# Reading mutations in a minibinder interface

The starting design is a 76-residue minibinder that lays two strands alongside a strand of its target, a lantibiotic transport ATP-binding protein from Streptomyces iranensis. Every structure here, and every verdict on binding, comes from computation rather than measurement.

Target: MLPGRTARHHLLALAACNGIPRGRVAEVLAEVGLESVARRRAGTYSLGMRQRLGIAAALLGHPPVLVFDEPLNGLDPASAADG

Starting design: MSERYEGYSVFPDAEPVRLGDFEDIEVEAYVKNDRLIIFLRSKDIKKAIEEVKKYLRSQGYHNIVLVSSDGEVRRL

Predicted complex (target, then binder):
């Protein structure tokens, strides 16, 4: 994900590439709780905010099945700092 | 430091379900709003994804979307 792009711009690009209406972007932002920060640059996001953005991106197409891969190393501050 | 993946926080009322047993794969599955939500942990995550994908397709599930731990999204 480009750190200079907002969450809203990122989701709009994905929606356009997949033929998803622009109105769906607002819905998924609300579902993951990112509405208030959607117009901030993604480079300012915490790890949790970036994960929620990934979830929002996945939700765009109304998928009946979502799969999350969680590495065995876990999500600790040192791993997040690599981001 | 012990914080769970944010996926659990996005689906707070999701109901746990059992998908079955997979060798060397930790699978936690939930249902919310007719959406199946699956968390995978494995030593070989790429192989685990393929095994779970094969299982889900055998059960009639289509349009499976993977969210990687780094936030990347792809269709399985």
């Amino acid at each position: 994900m480009l750190p200079g792009r907002t969450a809203r711009h990122h989701l709009l690009a994905l929606a356009a590439c997949n033929g998803i209406p622009r109105g769906r972007v607002a819905e998924v932002l609300a579902e993951v709780g990112l509405e208030s920060v959607a117009r901030r640059r993604a480079g300012t996001y915490s790890l949790g905010m970036r994960q929620r953005l990934g979830i929002a991106a996945a939700l765009l197409g109304h998928p009946p099945v979502l799969v999350f891969d969680e590495p065995l190393n876990g999500l600790d501050p040192a791993s997040a700092a690599d981001g | 430091m012990s914080e769970r993946y944010e996926g659990y926080s996005v689906f707070p009322d999701a109901e746990p379900v059992r998908l079955g047993d997979f060798e060397d794969i930790e699978v936690e599955a939930y249902v919310k709003n007719d959406r199946l939500i699956i968390f995978l942990r494995s030593k070989d995550i790429k192989k685990a994804i393929e095994e779970v994908k094969k299982y889900l397709r055998s059960q009639g599930y289509h349009n499976i979307v993977l969210v990687s731990s780094d936030g990347e999204v792809r269709r399985l």

Binder strands 2 and 3 hydrogen-bond to the target's backbone between Pro64 and Glu70, while helix 1 rests against target Gln51, Arg52 and Ile55. Each mutant is made from the current lead and compared with it. Mutated residues always belong to the binder.

## Mutant 1

Q: Val10 touches target Val32, Arg52 and Ile55, Phe39 touches target Phe68, and Val65 and Val67 pair with the target's strand. Do Val10 to Lys, Phe39 to Met, Val65 to Trp and Val67 to Met improve attachment?

A: No, it is predicted to attach less well, and no reliable pose emerges. Lysine near target Arg52, or bulkier side chains along the paired strand, may be responsible.

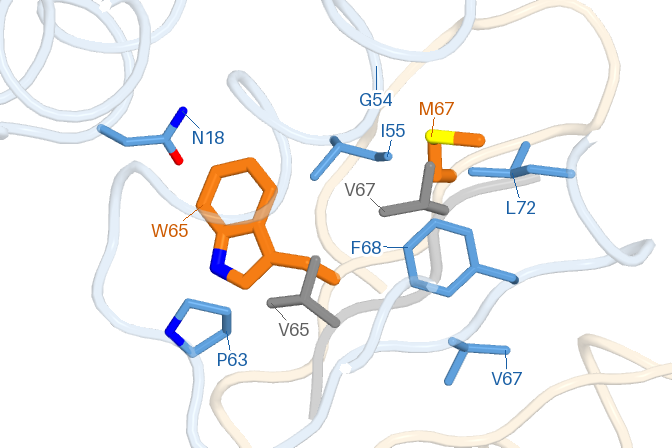
Val67 to Met and Val65 to Trp near target Ile55, Pro63, Val67 and Phe68, with old side chains gray, new ones orange and target residues blue. These views use one predicted model apiece and draw its polar contacts as dashes; the description keeps to bonds found in a majority of the models.

## Mutant 2

Q: Glu6 and Arg41 form salt bridges with target Arg52 and Glu70 respectively, while Phe11 and Ile37 touch target Phe68. Are Glu6 to Met, Phe11 to Leu, Ile37 to Glu and Arg41 to Lys together a downgrade?

A: No, the prediction is a lateral move. Both bridges go and Leu11 loses steady contact, but binder Tyr8 now meets target Ile55 and Phe68, perhaps compensating.

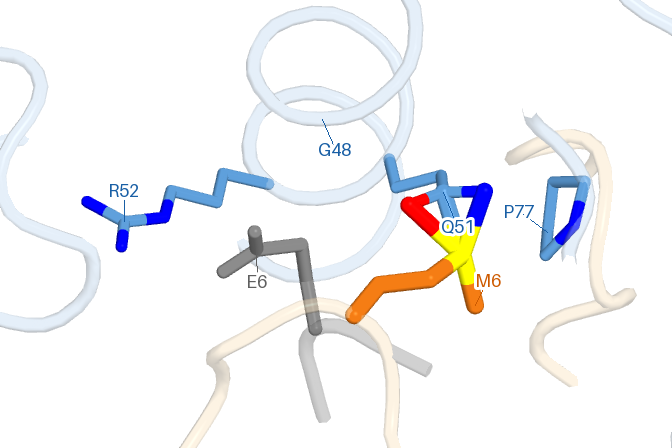
Glu6 to Met beside target Gly48, Gln51 and Arg52.

## Mutant 3

Q: Met1, Asp34, Ser42 and Ile49 at most graze the target. How do Met1 to Arg, Asp34 to Ser, Ser42 to Asn and Ile49 to Val change affinity?

A: They probably leave predicted affinity unchanged. The replacements also make little or no contact, as suits peripheral positions.

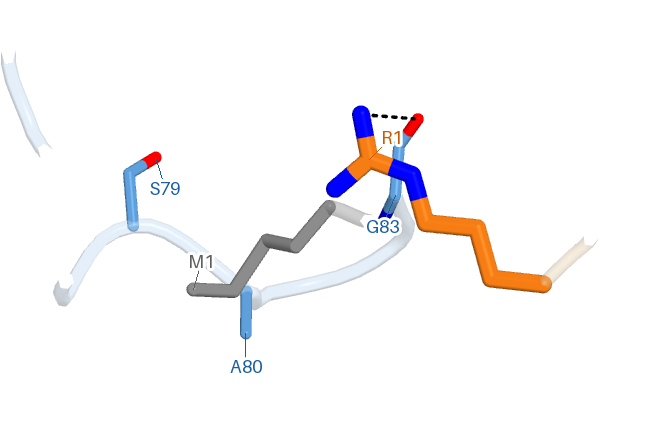
Met1 to Arg near target Ser79, Ala80 and Gly83, with the old binder overlaid on the new pose.

## Mutant 4

Q: Tyr8 brushes target Glu70, with which Arg41 forms its salt bridge. After Tyr8 to Phe and Arg41 to Asn, does the binder attach better?

A: No, modelled attachment is about as before. Phe8 has no steady contact and Asn41 touches target Leu72 instead, suggesting that the bridge is dispensable.

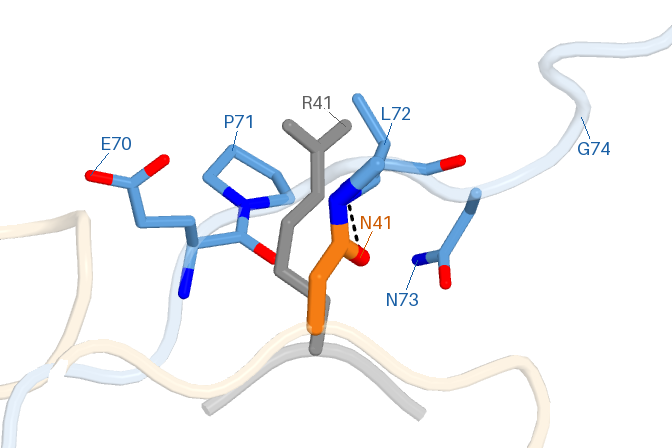
Arg41 to Asn near target Glu70, Pro71 and Leu72.

## Mutant 5

Q: Ile38 bonds to the backbone of target Leu66 and Phe68 and touches target Val67; Glu72 has no steady partner. Is the mutant with Ile38 to Val and Glu72 to Arg a step down?

A: No, it is predicted to hold level. Arg72 remains unengaged, and Val38 keeps the same contacts, plausibly because valine is also branched, nonpolar and suited to strands.

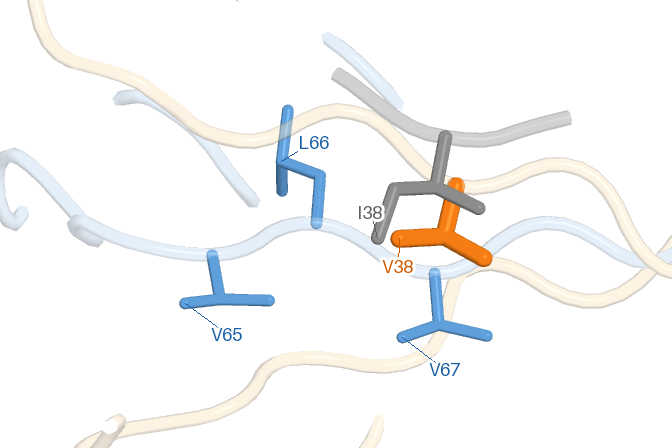
Ile38 to Val beside target Val65, Leu66 and Val67.

## Mutant 6

Q: Gly7 grazes target Ile55, Phe39 touches target Phe68 and Glu70, Leu40 pairs with those two, and Ser69 contacts target Asp69 and Pro71. What do Gly7 to Pro, Phe39 to Leu, Leu40 to Ile and Ser69 to Arg do to affinity?

A: They probably raise predicted affinity, and this becomes the current lead. Pro7 and Leu39 lie against target Phe68, Ile40 preserves the pairing, and Arg69 makes a backbone hydrogen bond with target Gln51. Better coverage of the aromatic ring may help, though no mutation can be credited alone.

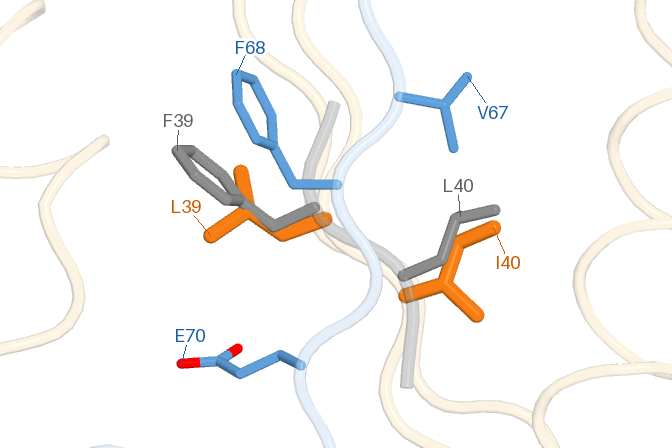
Leu40 to Ile and Phe39 to Leu beside target Val67, Phe68 and Glu70.

## Mutant 7

Q: Ile38 sits mid-strand against target Val67, and Gly71 skims target Arg50, Gln51 and Gly54. Do Ile38 to Ser and Gly71 to Ala strengthen attachment?

A: No, predicted attachment is far weaker, with no dependable pose. Serine may strip away nonpolar packing that valine preserved, or alanine may crowd the target's helix.

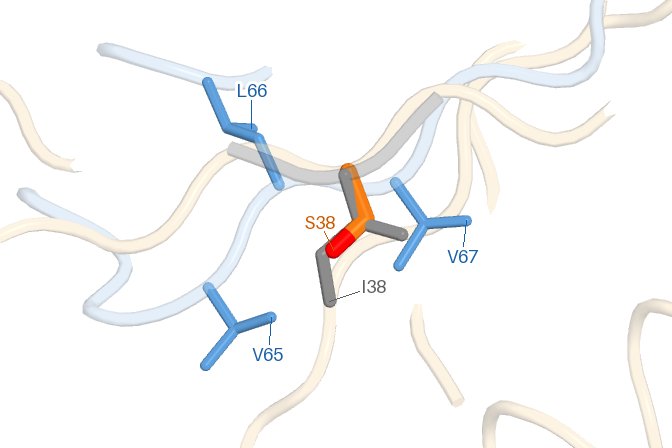
Ile38 to Ser, overlaid on the earlier pose beside target Val65, Leu66 and Val67.

## Mutant 8

Q: Asn63 touches target Pro64, and Leu66 touches target Val67 and Phe68. Should Asn63 to Met with Leu66 to Lys count as a downgrade?

A: Yes, the predicted downgrade is large. Met63 adds a backbone bond to target Val65, and Lys66 forms a salt bridge with target Asp69. However, the pose shifts and both Lys66 and binder Pro7 lose target Phe68, so the bridge seems a poor trade for nonpolar packing.

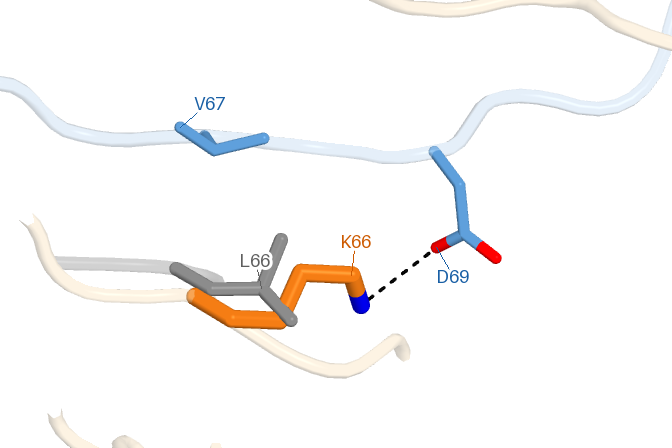
Leu66 to Lys near target Val67 and Asp69, with the old binder overlaid on the new pose.

## Mutant 9

Q: Phe11 nestles among target Ile55, Leu59, Leu66 and Phe68, Arg69 bonds to target Gln51, and Ser68 and Leu76 make only glancing contact. How do Phe11 to Tyr, Ser68 to Ala, Arg69 to Lys and Leu76 to Ala affect affinity?

A: They probably lower predicted affinity sharply. Lys69 makes backbone bonds with target Gln51 and Asp69, and the alanines contribute little. Tyr11 leaves the nonpolar patch for target Glu31, perhaps to satisfy its hydroxyl. Since an earlier mutant loses that patch with Leu11 and holds level, this is an incomplete explanation.

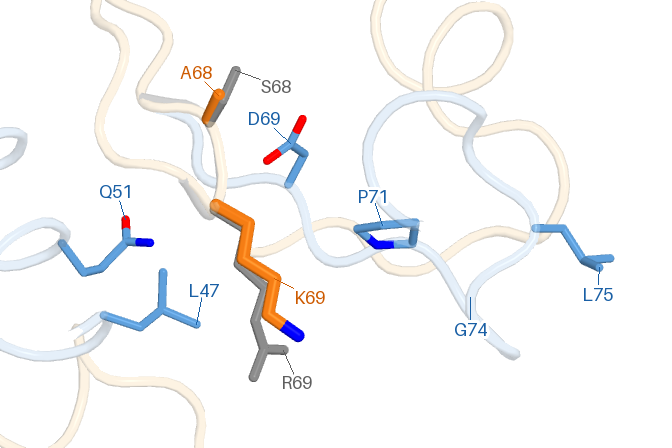
Arg69 to Lys and Ser68 to Ala near target Gln51, Asp69 and Pro71.

## Mutant 10

Q: Leu36 touches target Val65, Arg41 bridges to target Glu70, Leu66 covers target Val67 and Phe68, and Arg75 has no steady contact. With Leu36 to Glu, Arg41 to Glu, Leu66 to Gly and Arg75 to Lys, is attachment better?

A: No, it is expected to be much poorer. Glu36 retains its contacts and Lys75 stays free, but Glu41 faces target Glu70 and Gly66 hardly reaches target Val67. Repulsion and lost packing are both plausible causes.

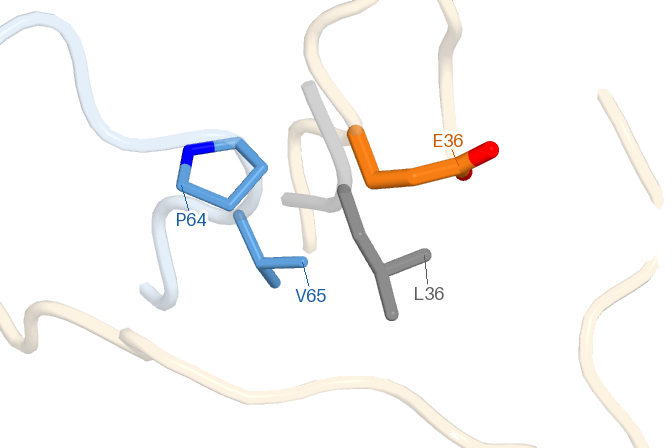
Leu36 to Glu beside target Pro64 and Val65.

## Mutant 11

Q: Glu6 bridges to target Arg52, Asn63 touches target Pro64, and Ser68 and Arg69 lie by target Gln51. Are Glu6 to Gln, Asn63 to Met, Ser68 to Tyr and Arg69 to Trp a step backward?

A: No, the modelled move is sideways. Gln6 hydrogen-bonds to target Arg52, Tyr68 meets target Asp69, and Trp69 spreads over target Leu47, Asp69 and Pro71, without net benefit. Met63 is tolerated here, casting suspicion on Lys66 in mutant 8.

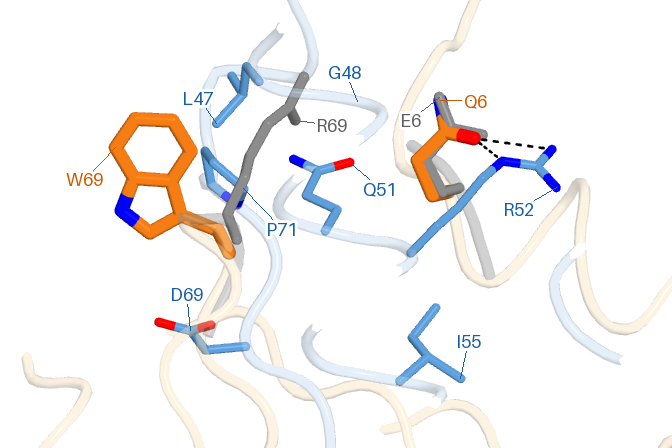
Arg69 to Trp and Glu6 to Gln near target Leu47, Gln51, Arg52, Asp69 and Pro71.

## Mutant 12

Q: Tyr5 rests on target Gln51 and Glu70, and Lys43 grazes target Leu72. How does affinity respond to Tyr5 to Ser and Lys43 to Arg?

A: Predicted affinity probably rises, making this the current lead. Ser5 hydrogen-bonds to target Glu70, Arg43 settles against target Leu72, and binder Leu39 also reaches target Glu70. A small hydroxyl-bearing side chain may suit this acidic spot, though either mutation could be responsible.

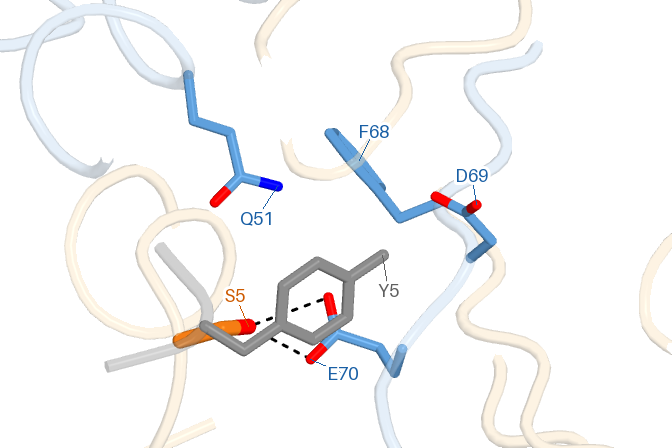
Tyr5 to Ser near target Gln51, Phe68, Asp69 and Glu70.

## Mutant 13

Q: Arg4 and Asn33 lack steady contacts, Glu6 bridges to target Arg52, and Ile38 touches target Val67. Does the binder attach better after Arg4 to Ser, Glu6 to Val, Asn33 to Asp and Ile38 to Val?

A: No, about as before in the prediction. Val6 keeps the packing without the bridge, binder Ser9 now hydrogen-bonds to target Arg52, and Val38 again preserves its contacts. Asp33 approaches target Glu31, a like charge that could mask a gain.

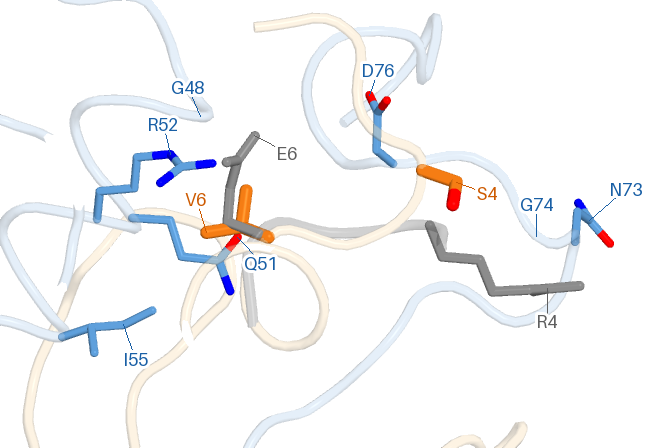
Glu6 to Val and Arg4 to Ser, with target Gln51, Arg52, Asn73 and Asp76.

## Mutant 14

Q: Glu6 lies against target Gly48, Gln51 and Arg52, Asp34 brushes target Pro64, Leu36 touches target Val65, and Leu66 touches target Val67 and Phe68. Do Glu6 to Val, Asp34 to Gly, Leu36 to His and Leu66 to Phe amount to a downgrade?

A: No, a predicted upgrade, and it becomes the current lead. Val6 behaves as in the previous mutant, Gly34 and His36 keep their predecessors' contacts, and Phe66 extends to target Asp69. Broader packing by its ring is a plausible but untested reason.

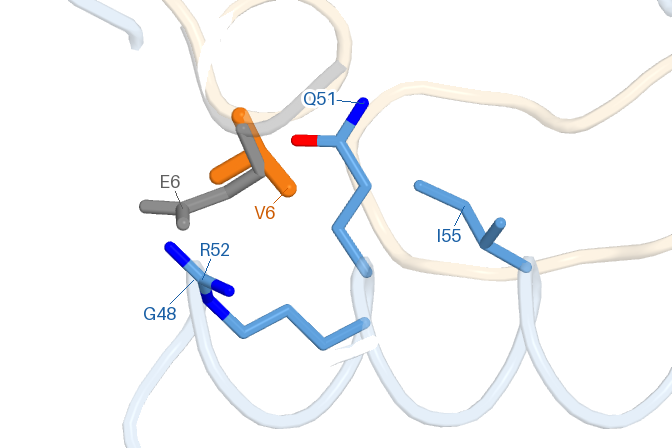
Glu6 to Val beside target Gly48, Gln51, Arg52 and Ile55.

## Mutant 15

Q: Val6 touches target Arg52, Arg43 now only grazes target Leu72, Phe66 covers target Phe68, and Arg69 now forms a salt bridge with target Asp69. How do Val6 to Glu, Arg43 to Lys, Phe66 to Leu and Arg69 to Ser change affinity?

A: Computed affinity probably falls steeply. Glu6 regains its bridge, but Ser69 cannot replace arginine's, Lys43 loses contact, and Leu66 and binder Leu39 both leave target Phe68. Those losses appear to outweigh the restored charge pair.

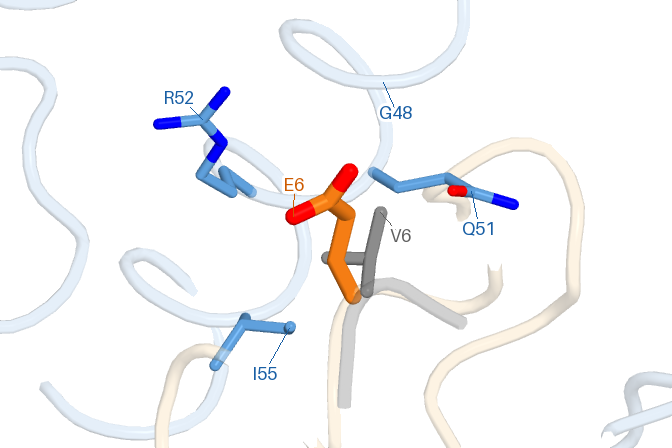
Val6 to Glu beside target Gly48, Gln51, Arg52 and Ile55.

## Mutant 16

Q: Ile37 touches target Phe68, and Asn63 touches target Pro64. Do Ile37 to Leu and Asn63 to Asp tighten attachment?

A: No, predicted attachment stays about the same. Both keep their partners, probably because they resemble the old residues in size, and Leu37 also reaches target Leu66.

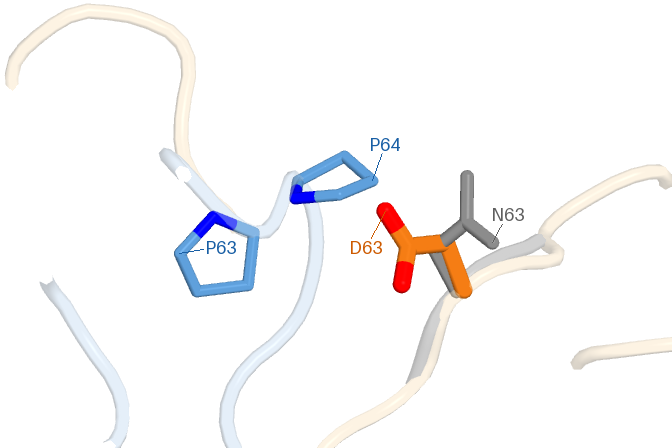
Asn63 to Asp beside target Pro63 and Pro64.

## Mutant 17

Q: Arg43 and His62 skim target Leu72 and Pro64 respectively, Ile64 touches target Val65, and Arg69 bridges to target Asp69. Is the mutant with Arg43 to His, His62 to Lys, Ile64 to Val and Arg69 to Ala a downgrade?

A: Yes, a large one by prediction. The first three keep their partners, but Ala69 loses target Asp69, while binder Phe66 and Val67 leave target Phe68 and Ile55 respectively. A large residue at position 69 may steady neighbouring contacts.

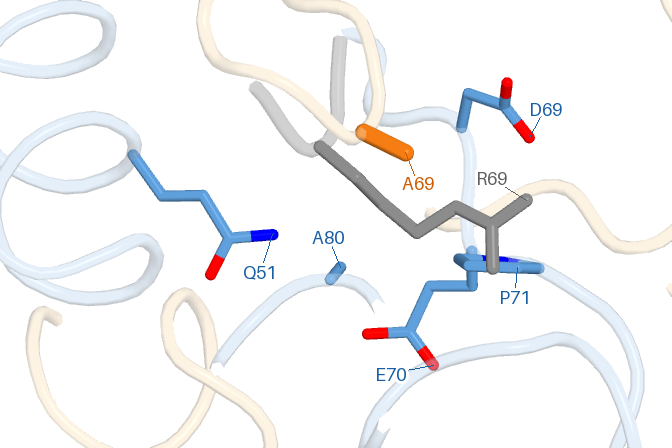
Arg69 to Ala near target Gln51, Asp69 and Pro71.

## What this target wants

Mutant 14 is the best design overall, carrying forward the mutations of mutants 6 and 12. It is predicted to bind far better than the start, with a confidently modelled interface.

Final design: MSERSVPYSVFPDAEPVRLGDFEDIEVEAYVKNGRHIILIRSRDIKKAIEEVKKYLRSQGYHNIVFVSRDGEVRRL

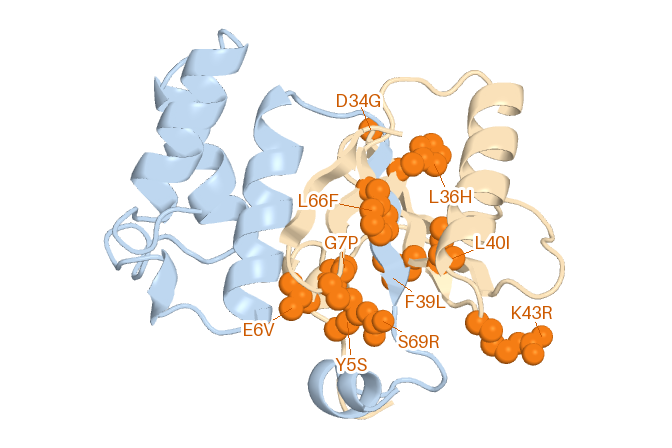
The final complex, with the target pale blue, the binder pale orange and side chains that differ from the start as orange spheres.

The predictions favor backbone pairing through binder positions 36, 38, 40, 65 and 67, with branched nonpolar side chains at all but 36, which accepts histidine. Around target Phe68 they favor nonpolar packing from binder Pro7, Phe11, Leu39 and Phe66. Near target Asp69 and Glu70, they favor binder Arg69 and Ser5, although tryptophan is tolerated at 69. The salt bridges from binder positions 6 and 41 appear optional.

Because mutations arrive in groups, the cautions are inferences. The predictions argue against serine at binder position 38, lysine or glycine at 66, tyrosine at 11, glutamate at 41, and small residues or lysine at 69, as well as combining lysine at 10 with bulkier residues at 65 and 67.